How does a small helical protein grip a surface that is part grease, part charge? That is the chemical problem here. The target is a putative transcriptional regulator from Burkholderiales, and the binder is a minibinder of 83 residues. Both the structures and the outcomes below are computed: each effect rests on how a structure prediction model rates the interface, and nothing has been measured.

Target: MNKRNLFSEMMEGFDALQAEREGKLTLKRTSLEHRPMPRLSAEEVANIRRKLNVSQQVFARQLRIEARTIANWEQGISRPNAQASILLKLVECYPELLDKIGKL
Starting binder: HSDLIREFKKAFIDLYKKIKDGKASEEDFKLLGKKLKKVQDYSPELSYRLLAKTVEAIPEISSDDSEVRLRLAKFIQDLAVNQ

The two are predicted to dock like this:
């Protein structure tokens, strides 16, 4: 839980990224380690889908991703990119979005 | 480049203000997507970091506004489809 000013935190994050690119700052360790890019594993994809209680075909249809791609992710043949990983986490947090984005 | 981050930041600030005022439109989300795509063409890692920061804001900026949440989800979905 943290009720900090989110807008201010975001501006700090953007400014830190900009300073890093300008060579003025190595990313500060405000936590103890550099955060890796969170791409979901095969188990994490499958767990999200099961939590949402949908088949691979329904999951794929609603996300407008090929069903074979979902299957490949769950089998570990390929991994979702960062954007897909973020989408899956978002629908995990807000399950009602899955049906709604499928109808767009 | 720092110009790409600055452009994305500006688009995000403008969108954020419009969401708070209830005036955000589809064009505002499309503009943010255009800026993020320019960043992605330059550095996919930087694009991810900027997107992650945007997603961290979703609970706060969309609070009880399910339409804003849906538009943000659609924005992310459009970025993910070209995998």
């Amino acid at each position: 839980m943290n009720k900090r000013n989110l807008f201010s935190e975001m501006m700090e994050g953007f400014d830190a990224l900009q300073a890093e690119r300008e060579g003025k700052l190595t990313l500060k360790r405000t936590s103890l380690e550099h955060r890796p890019m969170p791409r979901l594993s095969a188990e994490e994809v499958a767990n999200i889908r099961r939590k949402l209680n949908v088949s691979q075909q329904v999951f794929a249809r609603q996300l407008r991703i090929e069903a074979r791609t979902i299957a490949n992710w769950e089998q570990g043949i390929s991994r979702p990119n960062a954007q897909a990983s973020i989408l899956l986490k978002l629908v995990e947090c807000y399950p009602e979005l899955l049906d709604k984005i499928g109808k767009l | 480049h720092s110009d790409l981050i600055r452009e994305f930041k500006k688009a995000f600030i403008d969108l954020y203000k419009k969401i708070k005022d209830g005036k955000a439109s589809e064009e505002d989300f499309k503009l943010l997507g255009k800026k993020l795509k320019k960043v992605q063409d330059y550095s996919p890692e930087l694009s991810y970091r900027l997107l992650a920061k945007t997603v961290e804001a979703i609970p706060e900026i969309s609070s009880d506004d399910s339409e804003v949440r849906l538009r943000l989800a659609k924005f992310i979905q459009d970025l993910a489809v070209n995998q």

Look first at the target's site. Leu87, Leu90, Leu97 and Ile101 offer aliphatic surface, and Phe7 and Tyr94 add aromatic rings. Among them sit polar and charged groups: Gln62, Gln83, Asp15, Arg4, Arg64 and Lys100. A binder must cover the greasy parts without stranding charge, and satisfy the polar parts without giving up packing. For each variant, try to guess the outcome before reading on.

We begin with Leu50→Arg, in the binder's helix 3. The model does not settle on a placement for the starting binder, so we cannot say what Leu50 touches on the target. Engineered into the working design, the swap is predicted to loosen binding to the target, and the working design stays as it was. Arg50 has no dependable contacts either. A likely reason is that a charged side chain replaces a greasy one where grease is useful.

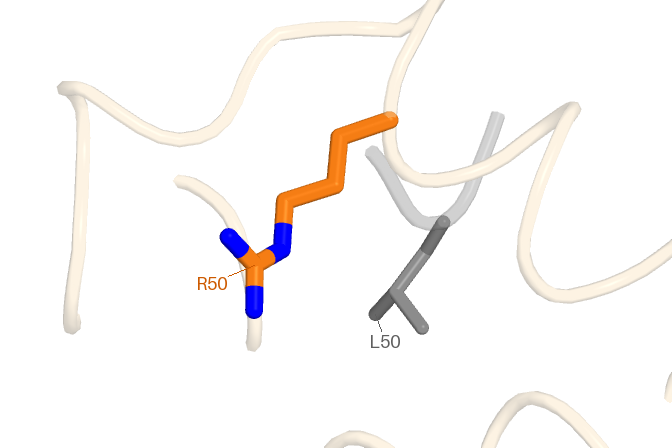
Close-up of Leu50→Arg, with the old side chain in gray and the new one in orange, the old binder laid onto the new pose; target residues would be blue, but none is close enough to be drawn. Dashes in these pictures mark polar contacts in a single prediction; only those that persist from model to model count as bonds in the text.

Next come Lys9→Asp + Leu79→Phe, in helices 1 and 4. Neither old residue has a reliable partner on the target, since the placement is still unsettled. In this variant, the predicted interaction with the target is weakened, so neither swap is kept. No trustworthy contacts appear. One swap reverses a charge and the other enlarges a hydrophobic side chain; either could be at fault, and the pair cannot be separated.

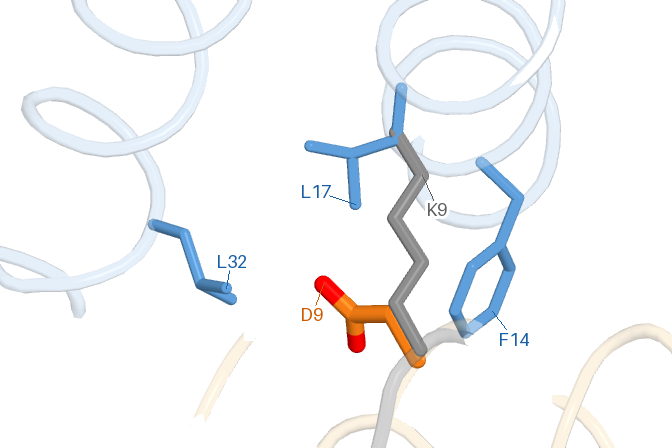
Close-up of Lys9→Asp, the old binder laid onto the new pose, with the target's Phe14, Leu17 and Leu32.

Now four swaps together: Glu45→Lys + Ser47→Ala + Glu60→Met in helix 3, and Ile76→Lys in helix 4. Again, the old contacts are undefined. Here's the takeaway for this variant: predicted binding deteriorates, and the working design is unchanged. The new side chains gain no clear partners. Ile76→Lys puts charge in place of grease, which may hurt, but the other three swaps are equally open to blame.

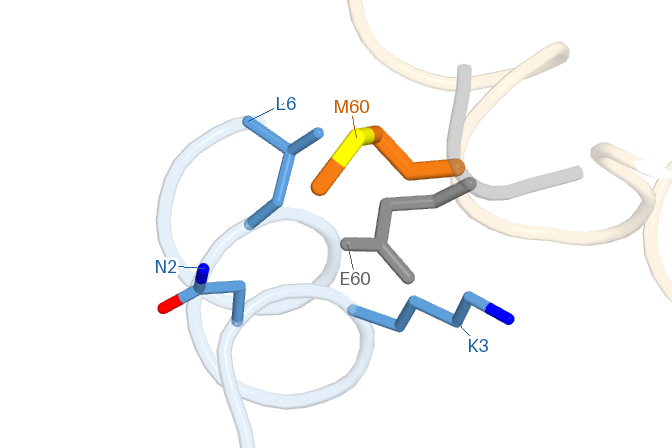
Close-up of Glu60→Met, the old binder laid onto the new pose, with the target's Asn2, Lys3 and Leu6.

Gln77→Asn, in helix 4, is a gentler change: the amide stays and the side chain loses one carbon. Gln77 has no assignable contact at this stage. The variant is set against the working design, and its predicted binding is found to be about the same; the swap is not carried forward. Asn77 has no settled contact to report. The shared amide chemistry probably explains why so little changes.

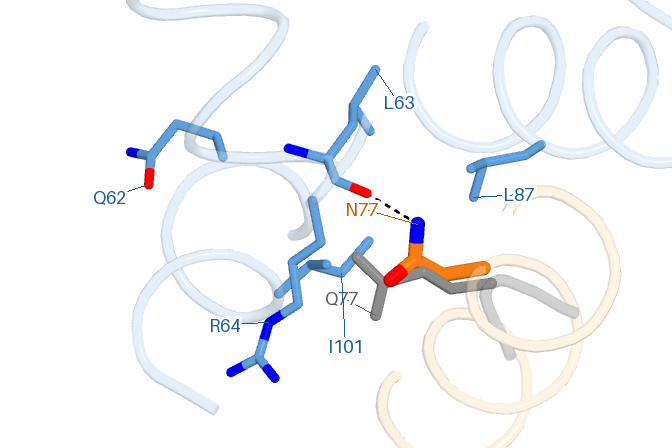
Close-up of Gln77→Asn, with the target's Gln62, Leu63, Arg64, Leu87 and Ile101.

Arg69→Leu, also in helix 4, removes a positive charge and leaves a shorter, greasy side chain. What Arg69 touches is not yet defined. With the swap applied, binding to the target is presumably maintained, at about the same level, and the working design keeps Arg69. Leu69 has no defined contacts either. Perhaps the charge at this position matters little.

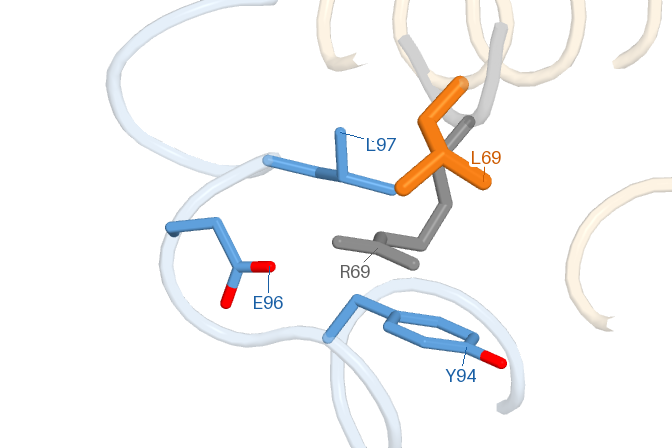
Close-up of Arg69→Leu, with the target's Tyr94, Glu96 and Leu97.

Tyr16→Leu, in helix 1, trades an aromatic ring and its hydroxyl for a smaller aliphatic group. Tyr16 has no dependable target contact beforehand. Engineered into the working design, the swap is predicted to loosen binding, and it is dropped. Leu16 finds no clear partner. The loss of the ring's surface is a reasonable suspect, though no contact confirms it.

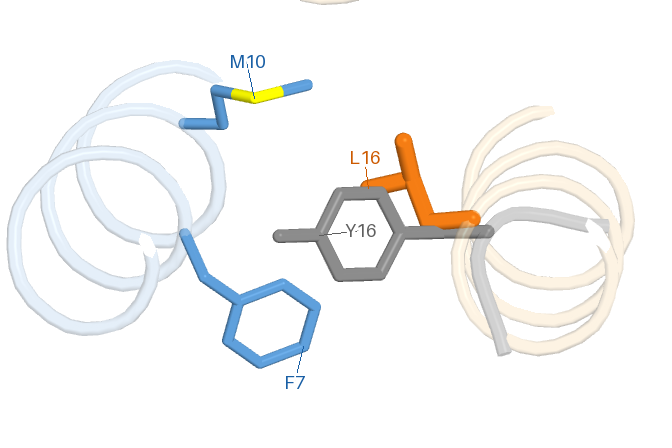
Close-up of Tyr16→Leu, with the target's Phe7 and Met10.

Leu70→Trp, in helix 4, goes the other way and installs the bulkiest natural side chain. The partners of Leu70 are not yet known. In this variant, the predicted interaction with the target is weakened, and Leu70 stays. Trp70 makes no contact we can rely on. Sheer size is the likely difficulty, since the swap keeps the position largely hydrophobic.

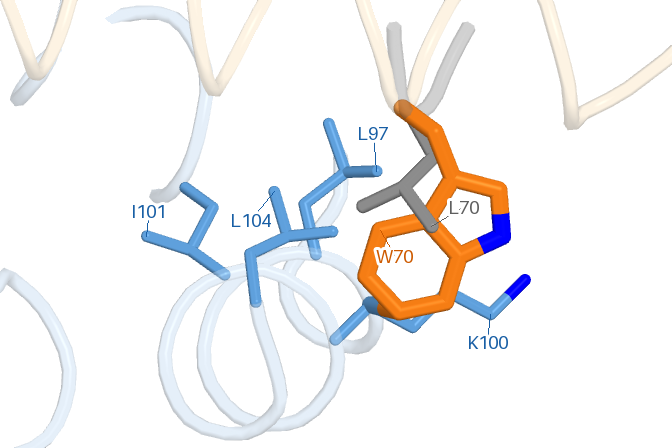
Close-up of Leu70→Trp, with the target's Leu97, Lys100, Ile101 and Leu104.

Leu46→Ile + Glu56→Met both fall in helix 3. The first only reshapes an aliphatic side chain; the second removes a negative charge. Neither old residue has a defined contact. Here's the takeaway for this variant: predicted binding deteriorates, and the working design stands. The new residues have no settled contacts, so nothing shows whether the changed shape or the lost charge is responsible.

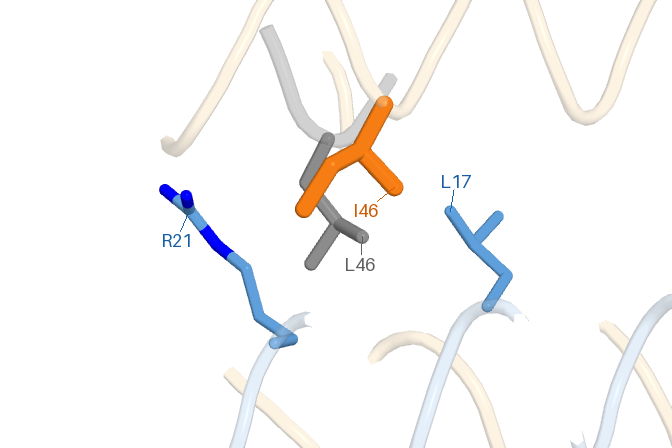
Close-up of Leu46→Ile, the old binder laid onto the new pose, with the target's Leu17 and Arg21.

The next variant combines Glu45→His + Leu46→Glu + Leu51→Trp in helix 3 with Gln83→Leu at the binder's C-terminal end. The old contacts remain undefined. It is set against the working design, and its predicted binding is found to be inferior, so all four swaps are set aside. The new contacts are undefined too. Leu46→Glu exchanges grease for charge, a plausible cost, but no swap can be singled out.

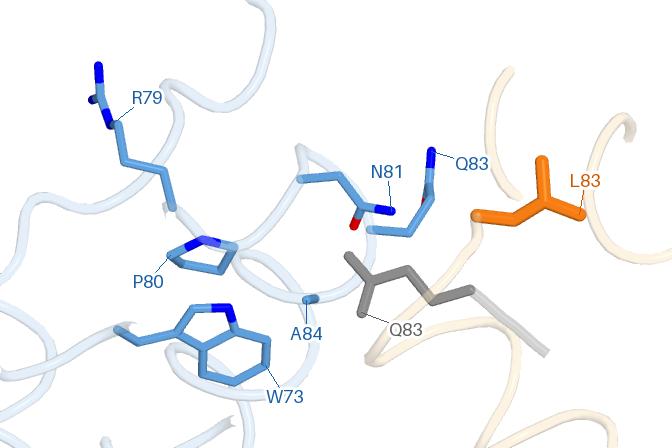
Close-up of Gln83→Leu, with the target's Trp73, Arg79, Pro80, Asn81, Gln83 and Ala84.

Pro59→Val is a single swap near the end of helix 3. Pro59 has no assignable target contact, but proline is a poor fit within a helix because its backbone nitrogen has no hydrogen to share. With the swap applied, binding to the target is presumably enhanced, by a large margin, and Val59 joins the working design. The model now settles on a placement, in which Val59 packs against the target's Tyr94. Valine probably helps by offering greasy surface without proline's backbone constraint.

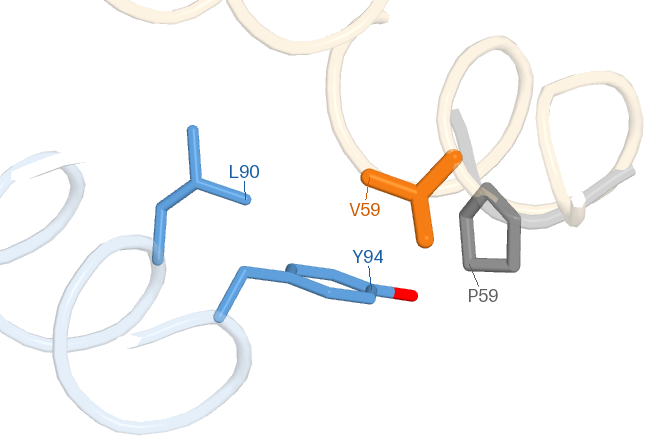
Close-up of Pro59→Val, with the target's Leu90 and Tyr94.

With a placement in hand, we can read old contacts. The next variant is Tyr42→Phe + Leu51→Thr + Ala52→Leu + Ile76→Val. Tyr42, in helix 2, only grazes the target's Arg21. In helix 3, Leu51 lies against Gln83 and Ile86, while Ala52 just reaches Ile86. In helix 4, Ile76 covers Ile86 and Leu87. Engineered into the working design, the four swaps are predicted to tighten binding, and all are carried forward. Phe42 now packs on Arg21, and Leu52 on Arg35 and Ile86; Thr51 and Val76 keep their predecessors' partners. Elsewhere, the binder's Phe8 meets Met10, Ser47 hydrogen-bonds to Gln83, and Tyr48 reaches Pro38. The larger Leu52 may contribute through added greasy surface, but the gain belongs to the set.

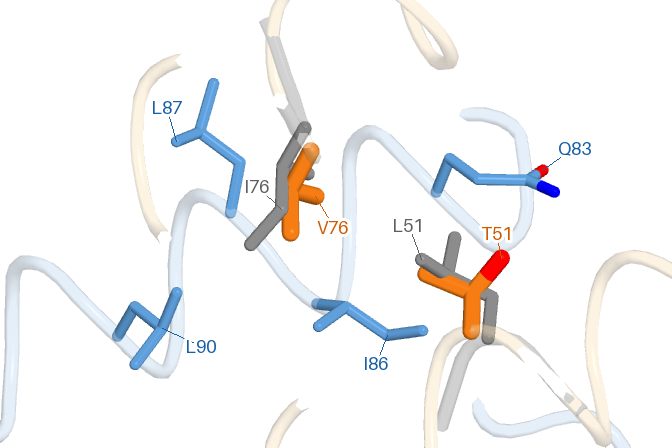
Close-up of Ile76→Val and Leu51→Thr, with the target's Gln83, Ile86, Leu87 and Leu90.

Now Ile13→Phe + Phe42→Asp + Arg69→Leu + Ala80→Thr. Ile13, in helix 1, packs on the target's Phe7 and Met11; Phe42 on Arg21; and Arg69 on Tyr94 and Leu97. Ala80 sits against Gln83 and Ala84, and its backbone hydrogen-bonds to Asn81. In this variant, the predicted interaction with the target is weakened, and the working design is unchanged. Phe13 keeps Phe7 but loses Met11, Asp42 forms a salt bridge with Arg21, Leu69 holds both old partners, and Thr80 loses the bond to Asn81. The binder's Arg6 gains a salt bridge with Glu22 and Gln77 a hydrogen bond to Arg64, while Phe8 loses Met10. The new polar contacts seem not to repay the losses, though no single swap can be blamed.

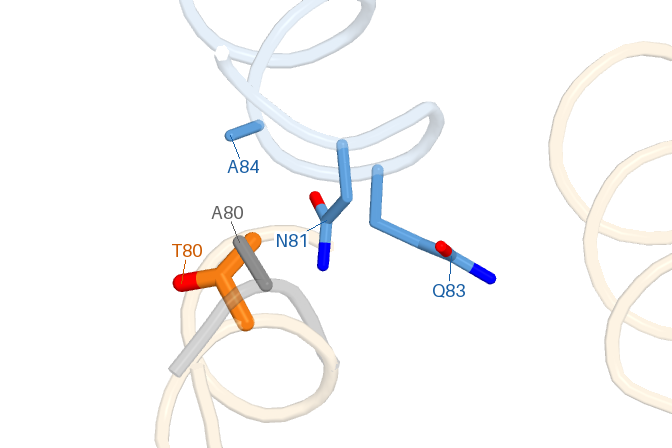
Close-up of Ala80→Thr, with the target's Asn81, Gln83 and Ala84.

Phe8→Glu + Arg49→Ala comes next. Phe8, in helix 1, packs on the target's Met10 and Phe14. In helix 3, the side chain of Arg49 hydrogen-bonds to the backbone of Leu32 and Glu33 and packs on both. Here's the takeaway for this variant: predicted binding deteriorates, and by a large margin, so both old residues stay. Glu8 keeps only Phe14, Ala49 has no steady target contact, and the binder's Thr51 loses Gln83. Alanine is too short and too nonpolar to replace arginine's hydrogen bonds, a likely part of the cost, but Phe8→Glu may share it.

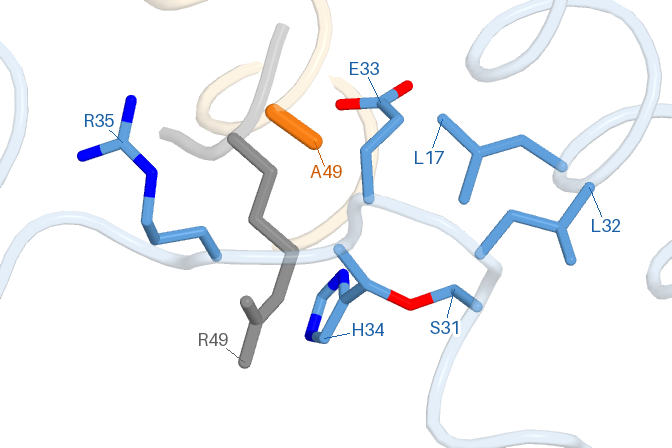
Close-up of Arg49→Ala, with the target's Leu17, Ser31, Leu32, Glu33, His34 and Arg35.

Tyr48→Asp, in helix 3, gives up a large aromatic side chain for a small charged one. Tyr48 hydrogen-bonds through its side chain to the backbone of the target's Pro36 and packs on Met37, Pro38, Ala82 and Ile86. The variant is set against the working design, and its predicted binding is found to be superior, so Asp48 is carried forward. Asp48 itself touches only Met37 and Ala82. Around it, the binder's Gln40 gains a hydrogen bond to Gln83, and Arg49 and Leu52 both reach Met37. Perhaps the smaller side chain leaves room for these neighbors.

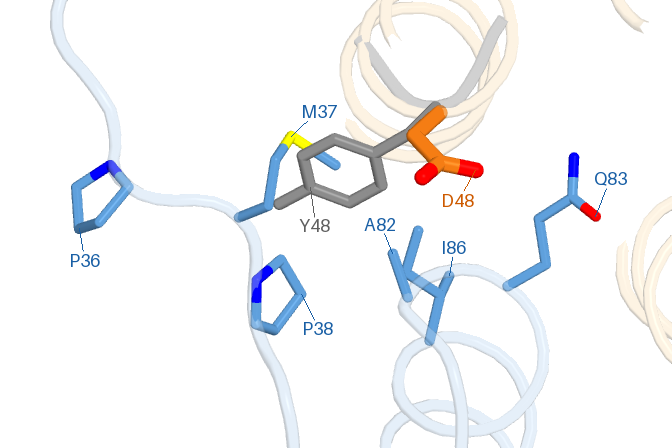
Close-up of Tyr48→Asp, with the target's Pro36, Met37, Pro38, Ala82, Gln83 and Ile86.

Arg69→Leu now returns by itself, in a working design whose placement is defined. Arg69 packs on the target's Tyr94 and Leu97. With the swap applied, binding to the target is presumably maintained, again at about the same level, and the working design keeps Arg69 for now. Leu69 packs on the same two residues. Both side chains offer carbon surface, which may be all this spot uses.

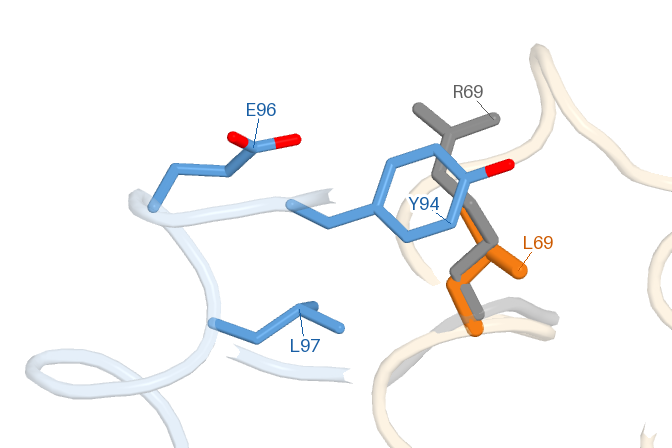
Close-up of Arg69→Leu, with the target's Tyr94, Glu96 and Leu97.

The same swap is then paired with one in helix 3: Ala57→Lys + Arg69→Leu. Ala57 makes only marginal contact with the target's Leu6, and Arg69 packs on Tyr94 and Leu97 as before. Engineered into the working design, the pair is predicted to tighten binding, and both swaps are carried forward. Lys57 has no steady target contact, and Leu69 keeps its two partners. Val59 packs on Tyr94, while the binder's Ile5 loses Leu17, and Phe8 and Lys9 lose Phe14. Since Arg69→Leu alone changes little, the gain seems to depend on Lys57, alone or in combination. The contacts do not explain how.

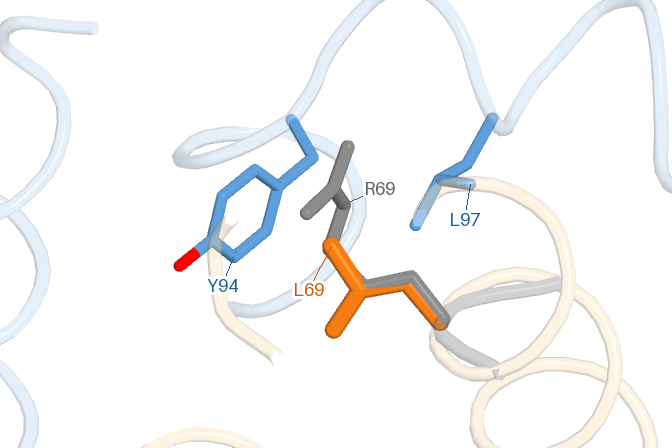
Close-up of Arg69→Leu from the paired variant, the old binder laid onto the new pose, with the target's Tyr94 and Leu97.

That last variant is the overall best, predicted to bind far better than the starting design, with a confidently modelled interface.

Final binder: HSDLIREFKKAFIDLYKKIKDGKASEEDFKLLGKKLKKVQDFSPELSDRLTLKTVEKIVEISSDDSEVLLRLAKFVQDLAVNQ

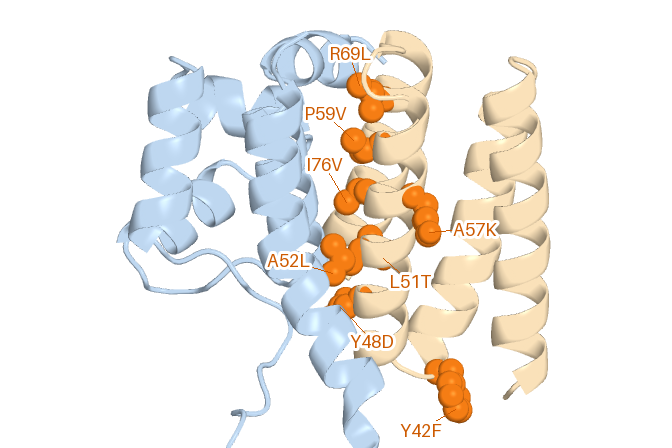
The whole final complex, with the target in pale blue, the binder in pale orange, and the side chains that differ from the start as orange spheres.

What, then, does this target want from a binder? The predictions favor two helices, 3 and 4, laid along its greasy stripe. In helix 3, Leu52 and Val55 cover Ile86, with Leu52 also on Met37 and Val55 on Leu90; Val59 meets Tyr94. In helix 4, Leu69 packs on Tyr94 and Leu97, Leu70 on Lys100, Ile101 and Leu104, and Val76 on Ile86 and Leu87. These positions call for aliphatic side chains of moderate size. Tryptophan at 70 is predicted to be worse; at 69, arginine serves about as well as leucine.

The target's Gln83 wants polar company: Gln40, Ser47, Thr51 and the binder's own Gln83 all hydrogen-bond to it in the final model. Position 48 favors a small acidic residue over a bulky aromatic one.

As for what to avoid, the clearest single cases are proline at 59 and arginine at 50. Removing Arg49 looks risky, though it was tested only together with Phe8→Glu. Two like-charge pairs remain, Glu56 near the target's Asp15 and Lys74 near its Arg64. They look like flaws, but Glu56→Met was tried only beside Leu46→Ile, before any placement was settled, and Lys74 was never changed. Both remain open questions.